# Mutations in a minibinder against a Bacillaceae HPr domain-containing protein

The binder covers a patch of an HPr domain-containing protein from Bacillaceae that comprises a strand, a helix and their adjoining loops. Exposed leucines lie there among serines and other polar residues.

Target sequence: MKTYFMIQEKIKPAWIQEMVIKANEFEKCQIYLECNALRINAKSQLSMSLLNGMQGVCCVSAHGENSRTAVDALRSLGTKVLN

Starting binder, 94 residues: GKKVVYERFIELFALFSESELEKMLKAAEKVGYKESPKAGLNVFINVLSKKAGKKKVIDLFQELKKVENLSDKQLAKTIYDFGKAVVQLKRLNQ

Folding the sequences together gives this model.
Amino acid sequence: MKTYFMIQEKIKPAWIQEMVIKANEFEKCQIYLECNALRINAKSQLSMSLLNGMQGVCCVSAHGENSRTAVDALRSLGTKVLN
Amino acid sequence: GKKVVYERFIELFALFSESELEKMLKAAEKVGYKESPKAGLNVFINVLSKKAGKKKVIDLFQELKKVENLSDKQLAKTIYDFGKAVVQLKRLNQ
Repeated sequence: MKTYFMIQEKIKPAWIQEMVIKANEFEKCQIYLECNALRINAKSQLSMSLLNGMQGVCCVSAHGENSRTAVDALRSLGTKVLN
Repeated sequence: GKKVVYERFIELFALFSESELEKMLKAAEKVGYKESPKAGLNVFINVLSKKAGKKKVIDLFQELKKVENLSDKQLAKTIYDFGKAVVQLKRLNQ
């Protein structure tokens, strides 16, 4: 399952933290975030920190149990004005 | 804090070329880092210590393990995944 969303502002540490926390709520699926052709394990705070300062179109993908719910939750959170 | 640990990992891996990191990741795969996480961690420590002090690398790994509350298995996977992401980033910047 995958979906796309737009980030209008540069990614900040608070945004990364919220996305990682949300991704870890989905224990039985793998979740990846792709931004600027960089594909990252969304459950890893360390790896997600590489996205700091990036912007544009992101692709979130999930594989496993509740993958549709996971993708929808991350898209919804990622498009909020939390930045 | 946590932010300092992540910045230090980024700085550490920045010292190495794409080729050096790729070799490290393949070596970790060959020792079976998933089934033998301590062997995988030893591969990472040995390679990364070539351009940074061994104590500094070990301390950084222990701090990451602490702040993320990771097992050795989770730590090895986390460092491997980060290394793959850094390799991808270096390829994009070529």

Initially, Y6, F9 and I10 of binder helix 1 and T78, F82 and V86 of helix 5 cover target Q45, L46 and L50. Also on helix 5, D81, Q88 and L92 meet the target stretch from A37 to N41.

All structures and effects described here are computed predictions, and none has been confirmed by experiment. Each mutant is made from, and compared with, the template, meaning the best design so far. Mutations are always in the binder.

1. E68->Q, in helix 4, is predicted to improve binding. Both side chains only graze target Q45, while binder I10 gains contact with target S49. A neutral residue may suit this edge of the interface, though the contacts do not show why. The mutant becomes the template.

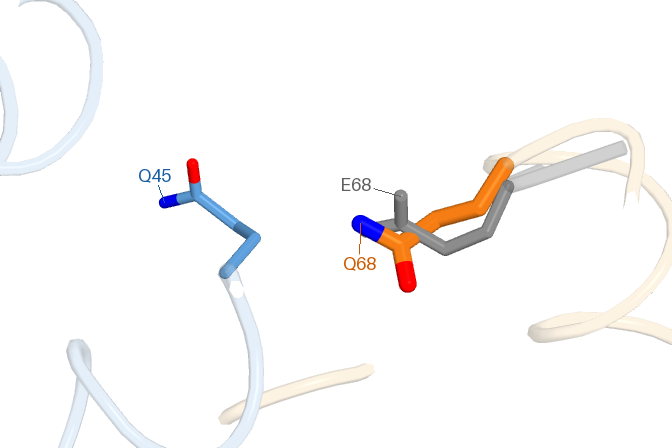
E68->Q beside target Q45, with the old side chain in gray, the new one in orange and the target in blue. Throughout, dashed lines are the polar contacts of just the one model drawn; the text follows the consensus of the predictions, so the two can differ.

2. A85->F, in helix 5, gives a far poorer predicted binder and is discarded. The alanine lightly touches target L38, I40 and L50, whereas the mutant cannot be placed reliably on the target. There is probably too little room here for a phenyl ring.

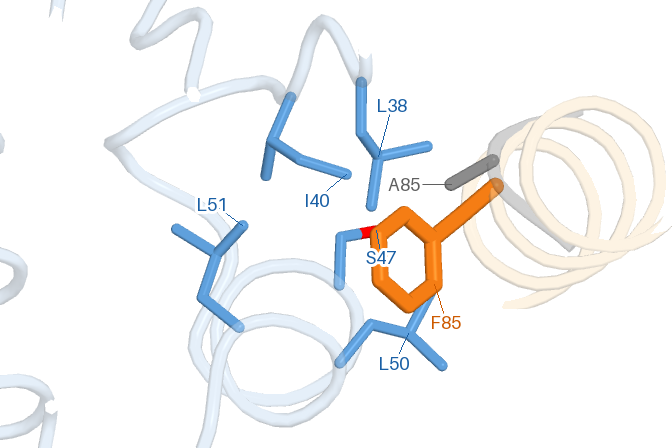
A85->F laid onto the template's pose, among target L38, I40, S47, L50 and L51.

3. Q88->M, in helix 5, is predicted to weaken binding. Methionine still rests against target L38 but lacks the amide that hydrogen-bonds to the backbone of target R39. That lost bond is the likely cost, and Q88 stays.

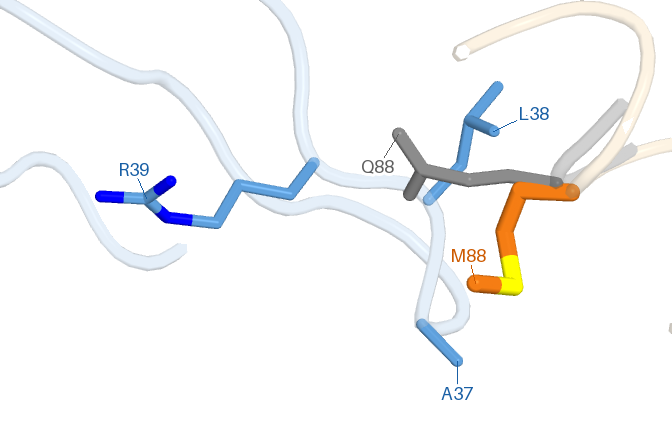
Q88->M with target A37, L38 and R39.

4. The mutant with Y6->L and D81->T is expected to be a much weaker binder and is dropped. In the template, Y6 lies against target Q45 and L46, and D81 only brushes target N41 and S47. No dependable binding mode emerges for the mutant, and neither mutation can be blamed separately.

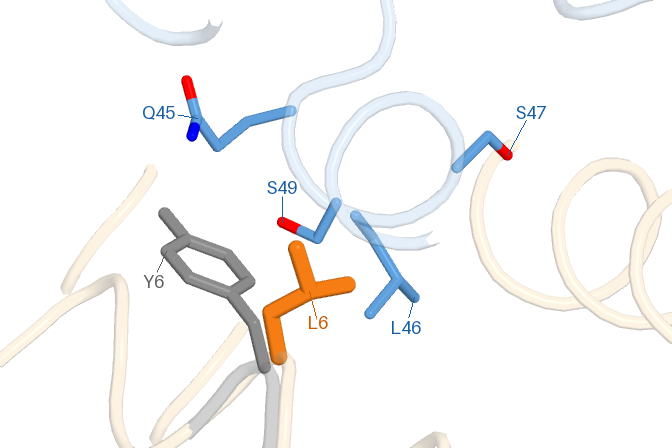
Y6->L superimposed on the template's pose, near target Q45, L46, S47 and S49.

5. T78->Q, in helix 5, is predicted to strengthen binding and is carried forward. The side chain's packing shifts from target L46 to the polar loop residue S44, and binder I10 loses its contact with target S49. Removing a β-branched residue from the helix may matter as much as the new contact.

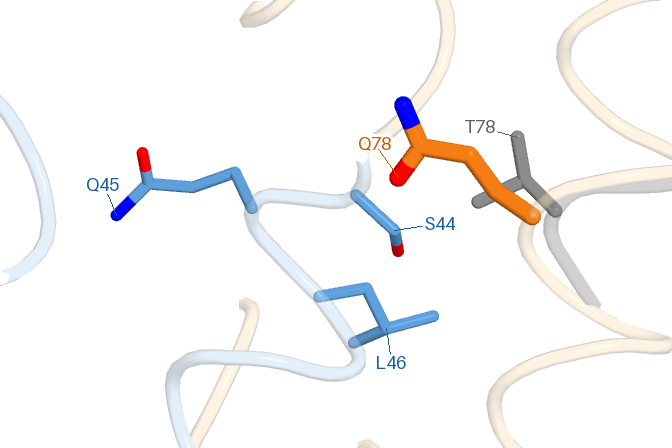
T78->Q with target S44, Q45 and L46.

6. Q68->R with L89->I is predicted to impair binding severely, so the template stands. Both positions previously made only marginal contact. Now R68 meets target Q45, and I89, in helix 5, sits against target L38 and L50. These closer contacts do not explain the decline, and they show that added packing need not help.

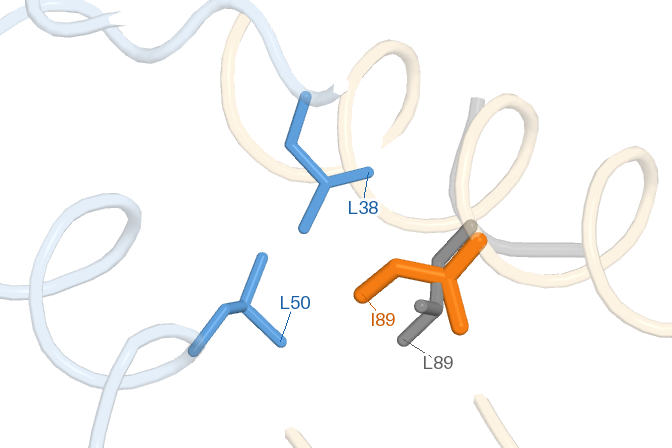
L89->I with target L38 and L50.

7. Combining Y6->L with F82->Y yields a much poorer predicted binder, which is set aside. L6 keeps target Q45 and L46 but loses S49, and binder I10 loses target L50. Y82 retains the packing against target L46 and L50 and the hydrogen bond from its own backbone to target S47. The losses suggest a less well seated helix 1, although either mutation could be responsible.

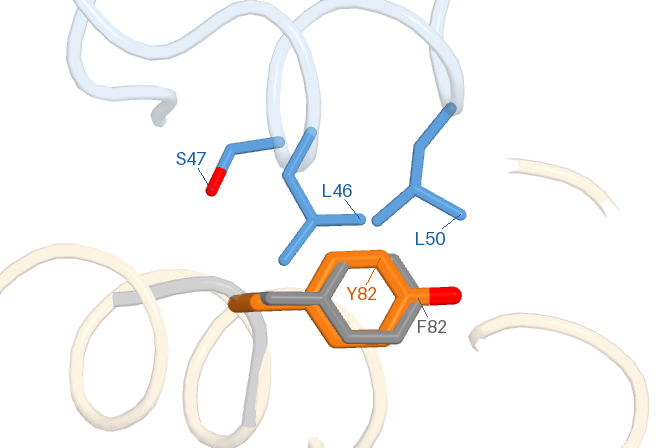
F82->Y with target L46, S47 and L50.

8. With V86->I and L89->F, both in helix 5, the design is expected to be a weaker binder. Position 86 stays on target L50, while F89 trades light contact with target L38 and L50 for packing against L38 and M54. The combined bulk may crowd this part of the interface. Neither mutation is kept.

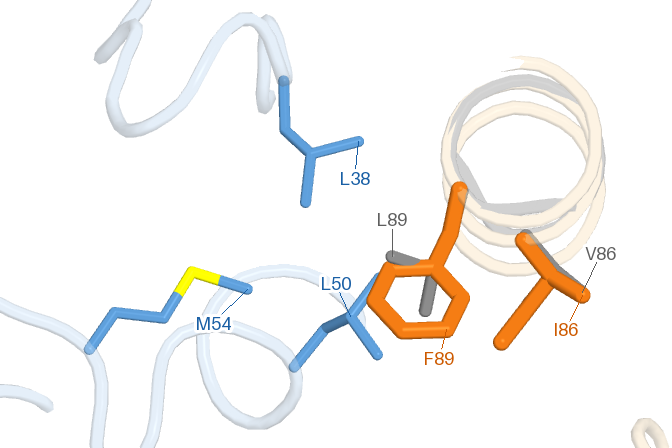
L89->F and V86->I with target L38, L50 and M54.

9. Q78->A with L89->K leaves predicted binding about the same, and the template is retained. A78 gives up target S44 and only skims L46 and S47, while K89 leans on target L38, presumably through its aliphatic stem. Either the S44 contact is dispensable or the two mutations offset each other.

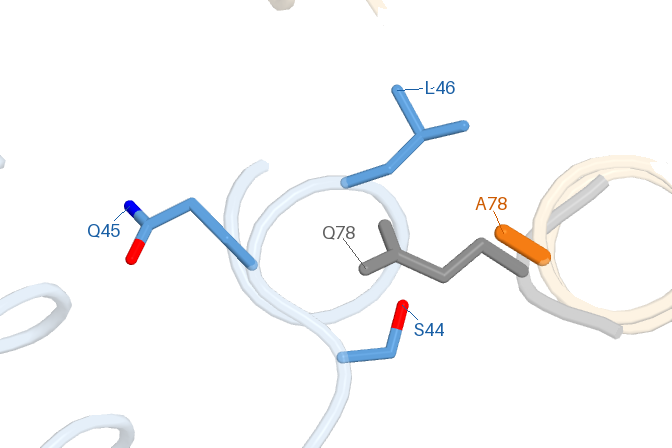
Q78->A with target S44, Q45 and L46.

10. Q68->K and F82->L together are predicted to weaken binding sharply and are rejected. The mutant has no reliable position on the target. Because Q68 is peripheral while F82 covers target L46 and L50, loss of the ring is the likelier cause, though this pair does not isolate it.

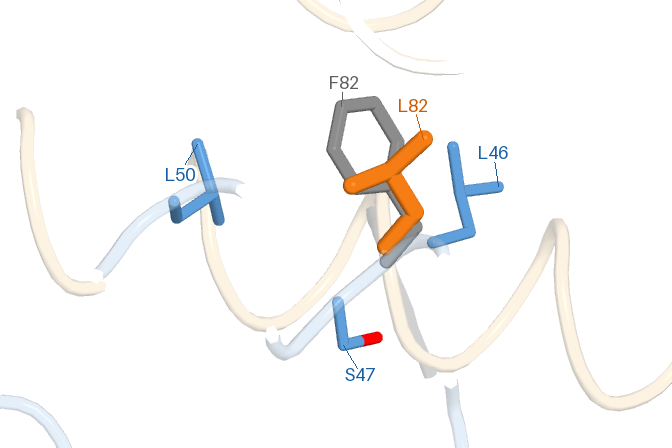
F82->L laid onto the template's pose, with target L46, S47 and L50.

11. F9->W plus Q88->W makes a far poorer predicted binder and is not adopted. W9 still contacts target L46. W88 remains on target L38, but its hydrogen bond goes to the backbone of target A37 instead of R39. Losing the R39 bond echoes mutant 3, and the bulk of either indole may add to the cost.

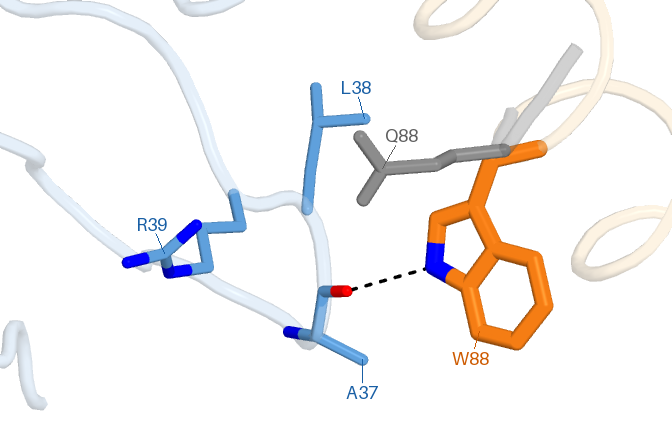
Q88->W with target A37, L38 and R39.

12. F82->I alone is predicted to impair binding greatly. Phenylalanine spans target L46 and L50, whereas the isoleucine mutant yields no trustworthy complex. Hydrophobicity alone appears insufficient, probably because a short, branched side chain cannot replace the broad face of a ring. F82 stays.

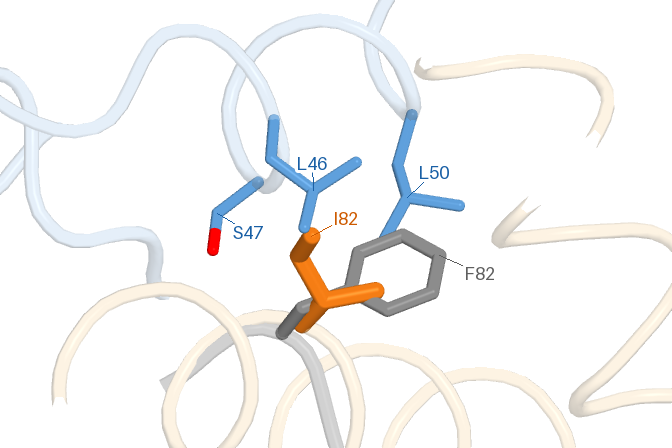
F82->I superimposed on the template's pose, with target L46, S47 and L50.

13. Y6->E has little effect on predicted binding and is not carried forward. Glutamate loses target Q45 but maintains contact with L46 and S49. An aromatic ring therefore seems unnecessary here, and a polar tip may suit the neighborhood of the target serine.

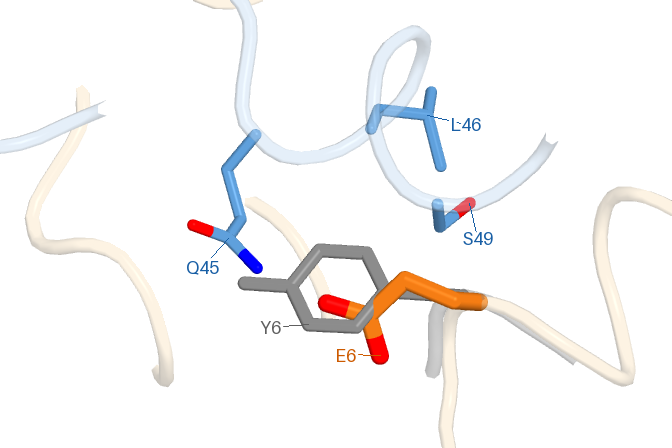
Y6->E with target Q45, L46 and S49.

14. The mutant with V4->T, in a loop, and K77->Y, in helix 5, is expected to be a stronger binder and becomes the template. Neither new residue contacts the target steadily, and of the old pair only K77 grazed it, at N41. Elsewhere, binder D81 switches its hydrogen bond from target N41 to S47, and binder I10 and Q88 gain packing against target S49 and R39, respectively. The benefit appears indirect and cannot be assigned to either mutation.

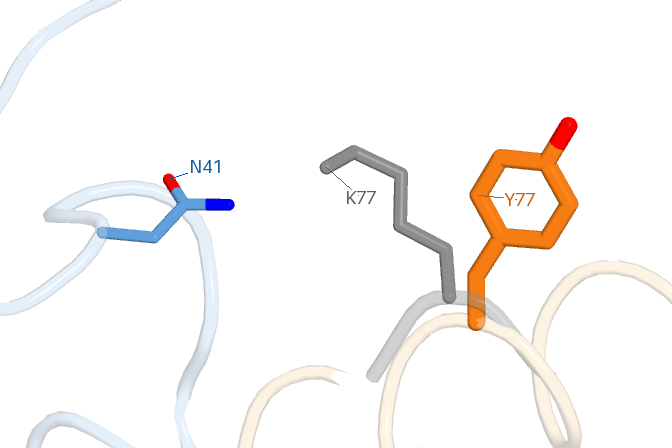
K77->Y with target N41.

15. F9->L, in helix 1, gives a comparable predicted binder, and the template is unchanged. Leucine takes over the contact with target L46, although binder Y6 loses target S49. A smaller hydrophobic side chain apparently suffices at this position.

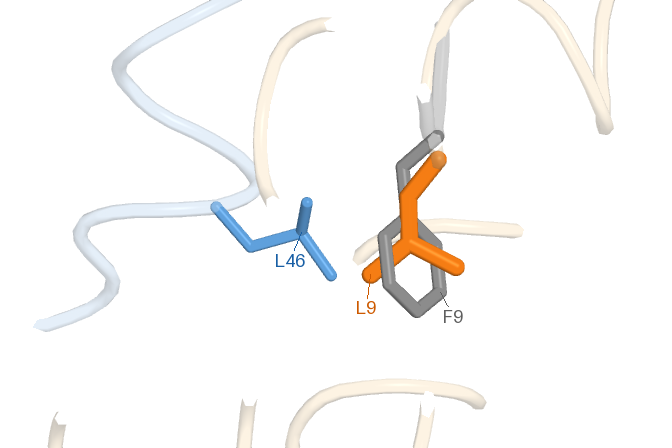
F9->L with target L46.

16. F9->I with D81->S is predicted to weaken binding greatly and is discarded. I9 still meets target L46, but S81 hardly reaches target S47, and the hydrogen bond disappears. The bond from the binder's F82 backbone to S47 also goes, as does the packing of binder Y6 and Q88 against target S49 and R39, respectively. Serine may be too short to anchor helix 5, though I9 could contribute.

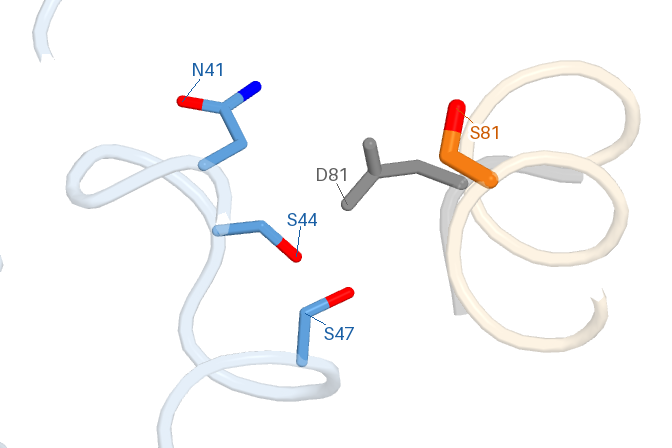
D81->S with target N41, S44 and S47.

17. After Q68->I, predicted binding is essentially unchanged. Isoleucine settles against target Q45, which glutamine only brushed. Binder Q78 gains contact with target S44 and a hydrogen bond to the L46 backbone, while binder I10 loses target S49. The rearrangement brings no clear advantage, and Q68 remains.

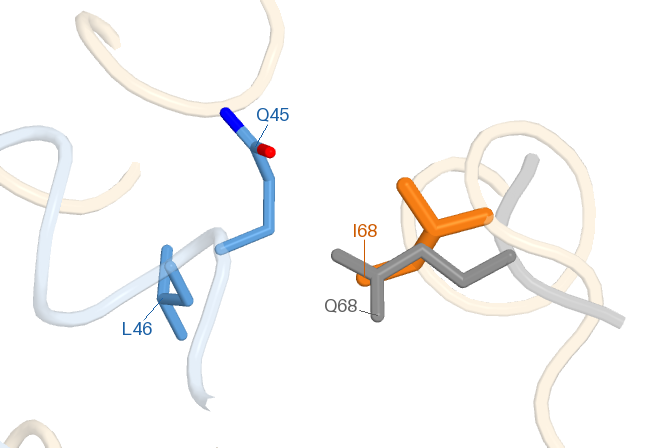
Q68->I with target Q45 and L46.

18. I10->L with F82->Y is expected to bind about as well as the template, which is kept. L10 loses target S49 and most of its contact with L50, while Y82 preserves the interactions of phenylalanine. Binder L64 and Q68 gain packing against target L46 and Q45, respectively, and binder Q78 hydrogen-bonds to the L46 backbone, perhaps in compensation. Tyrosine thus seems tolerable at position 82, which casts suspicion on Y6->L in mutant 7, although the templates differ.

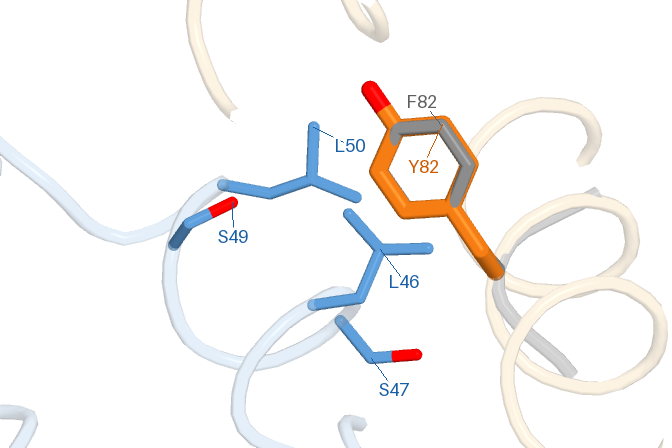
F82->Y with target L46, S47, S49 and L50.

19. Q78->N makes no appreciable difference to predicted binding and is not retained. Asparagine hydrogen-bonds to target S44, whereas glutamine in this template only skims target S44 through S47. A bond at this site may gain little over hydrogen bonding to water.

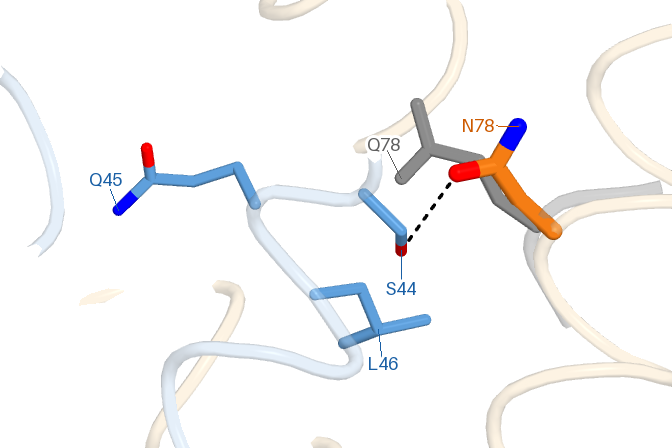
Q78->N with target S44, Q45 and L46.

The best design is mutant 14, which carries V4->T, E68->Q, K77->Y and T78->Q. It is expected to be a much stronger binder than the starting design, and its interface is modelled with confidence.

Final binder: GKKTVYERFIELFALFSESELEKMLKAAEKVGYKESPKAGLNVFINVLSKKAGKKKVIDLFQELKKVQNLSDKQLAYQIYDFGKAVVQLKRLNQ

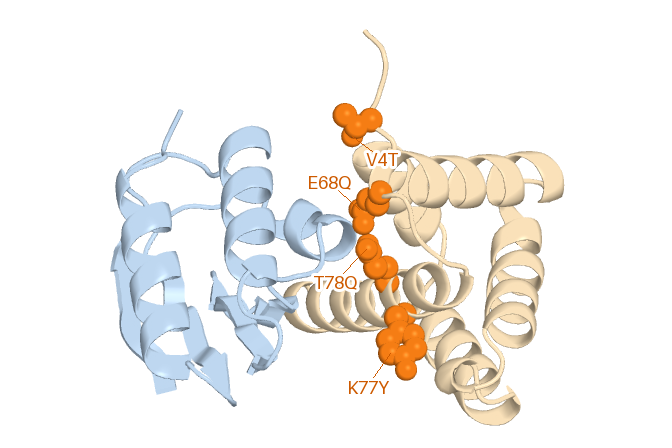
The final complex, with the target in pale blue, the binder in pale orange and the side chains that differ from the start as orange spheres.

The predictions favor a binder that covers target L46 and L50 with an aromatic ring at position 82, supported by hydrophobic residues at 9, 10 and 86. Leucine serves as well as phenylalanine at binder position 9, and glutamate as well as tyrosine at 6. Binder Q88, L89 and L92 cover target L38. The favored polar anchors are glutamine at 88, bonded to the target R39 backbone, and, less certainly, aspartate at 81, bonded to target S47. At the rim, binder position 68 does well with a neutral side chain, and 78 with glutamine or asparagine rather than threonine. Binder T4 and Y77 are favored as a pair despite making no steady contact.

The predictions argue most directly against a bulky residue at binder position 85, an aliphatic one at 82 and loss of the amide at 88. Leucine at 6, positive charge at 68, isoleucine or tryptophan at 9, serine or threonine at 81, and added bulk at 86 and 89 also warrant caution, although that evidence comes only from paired mutations.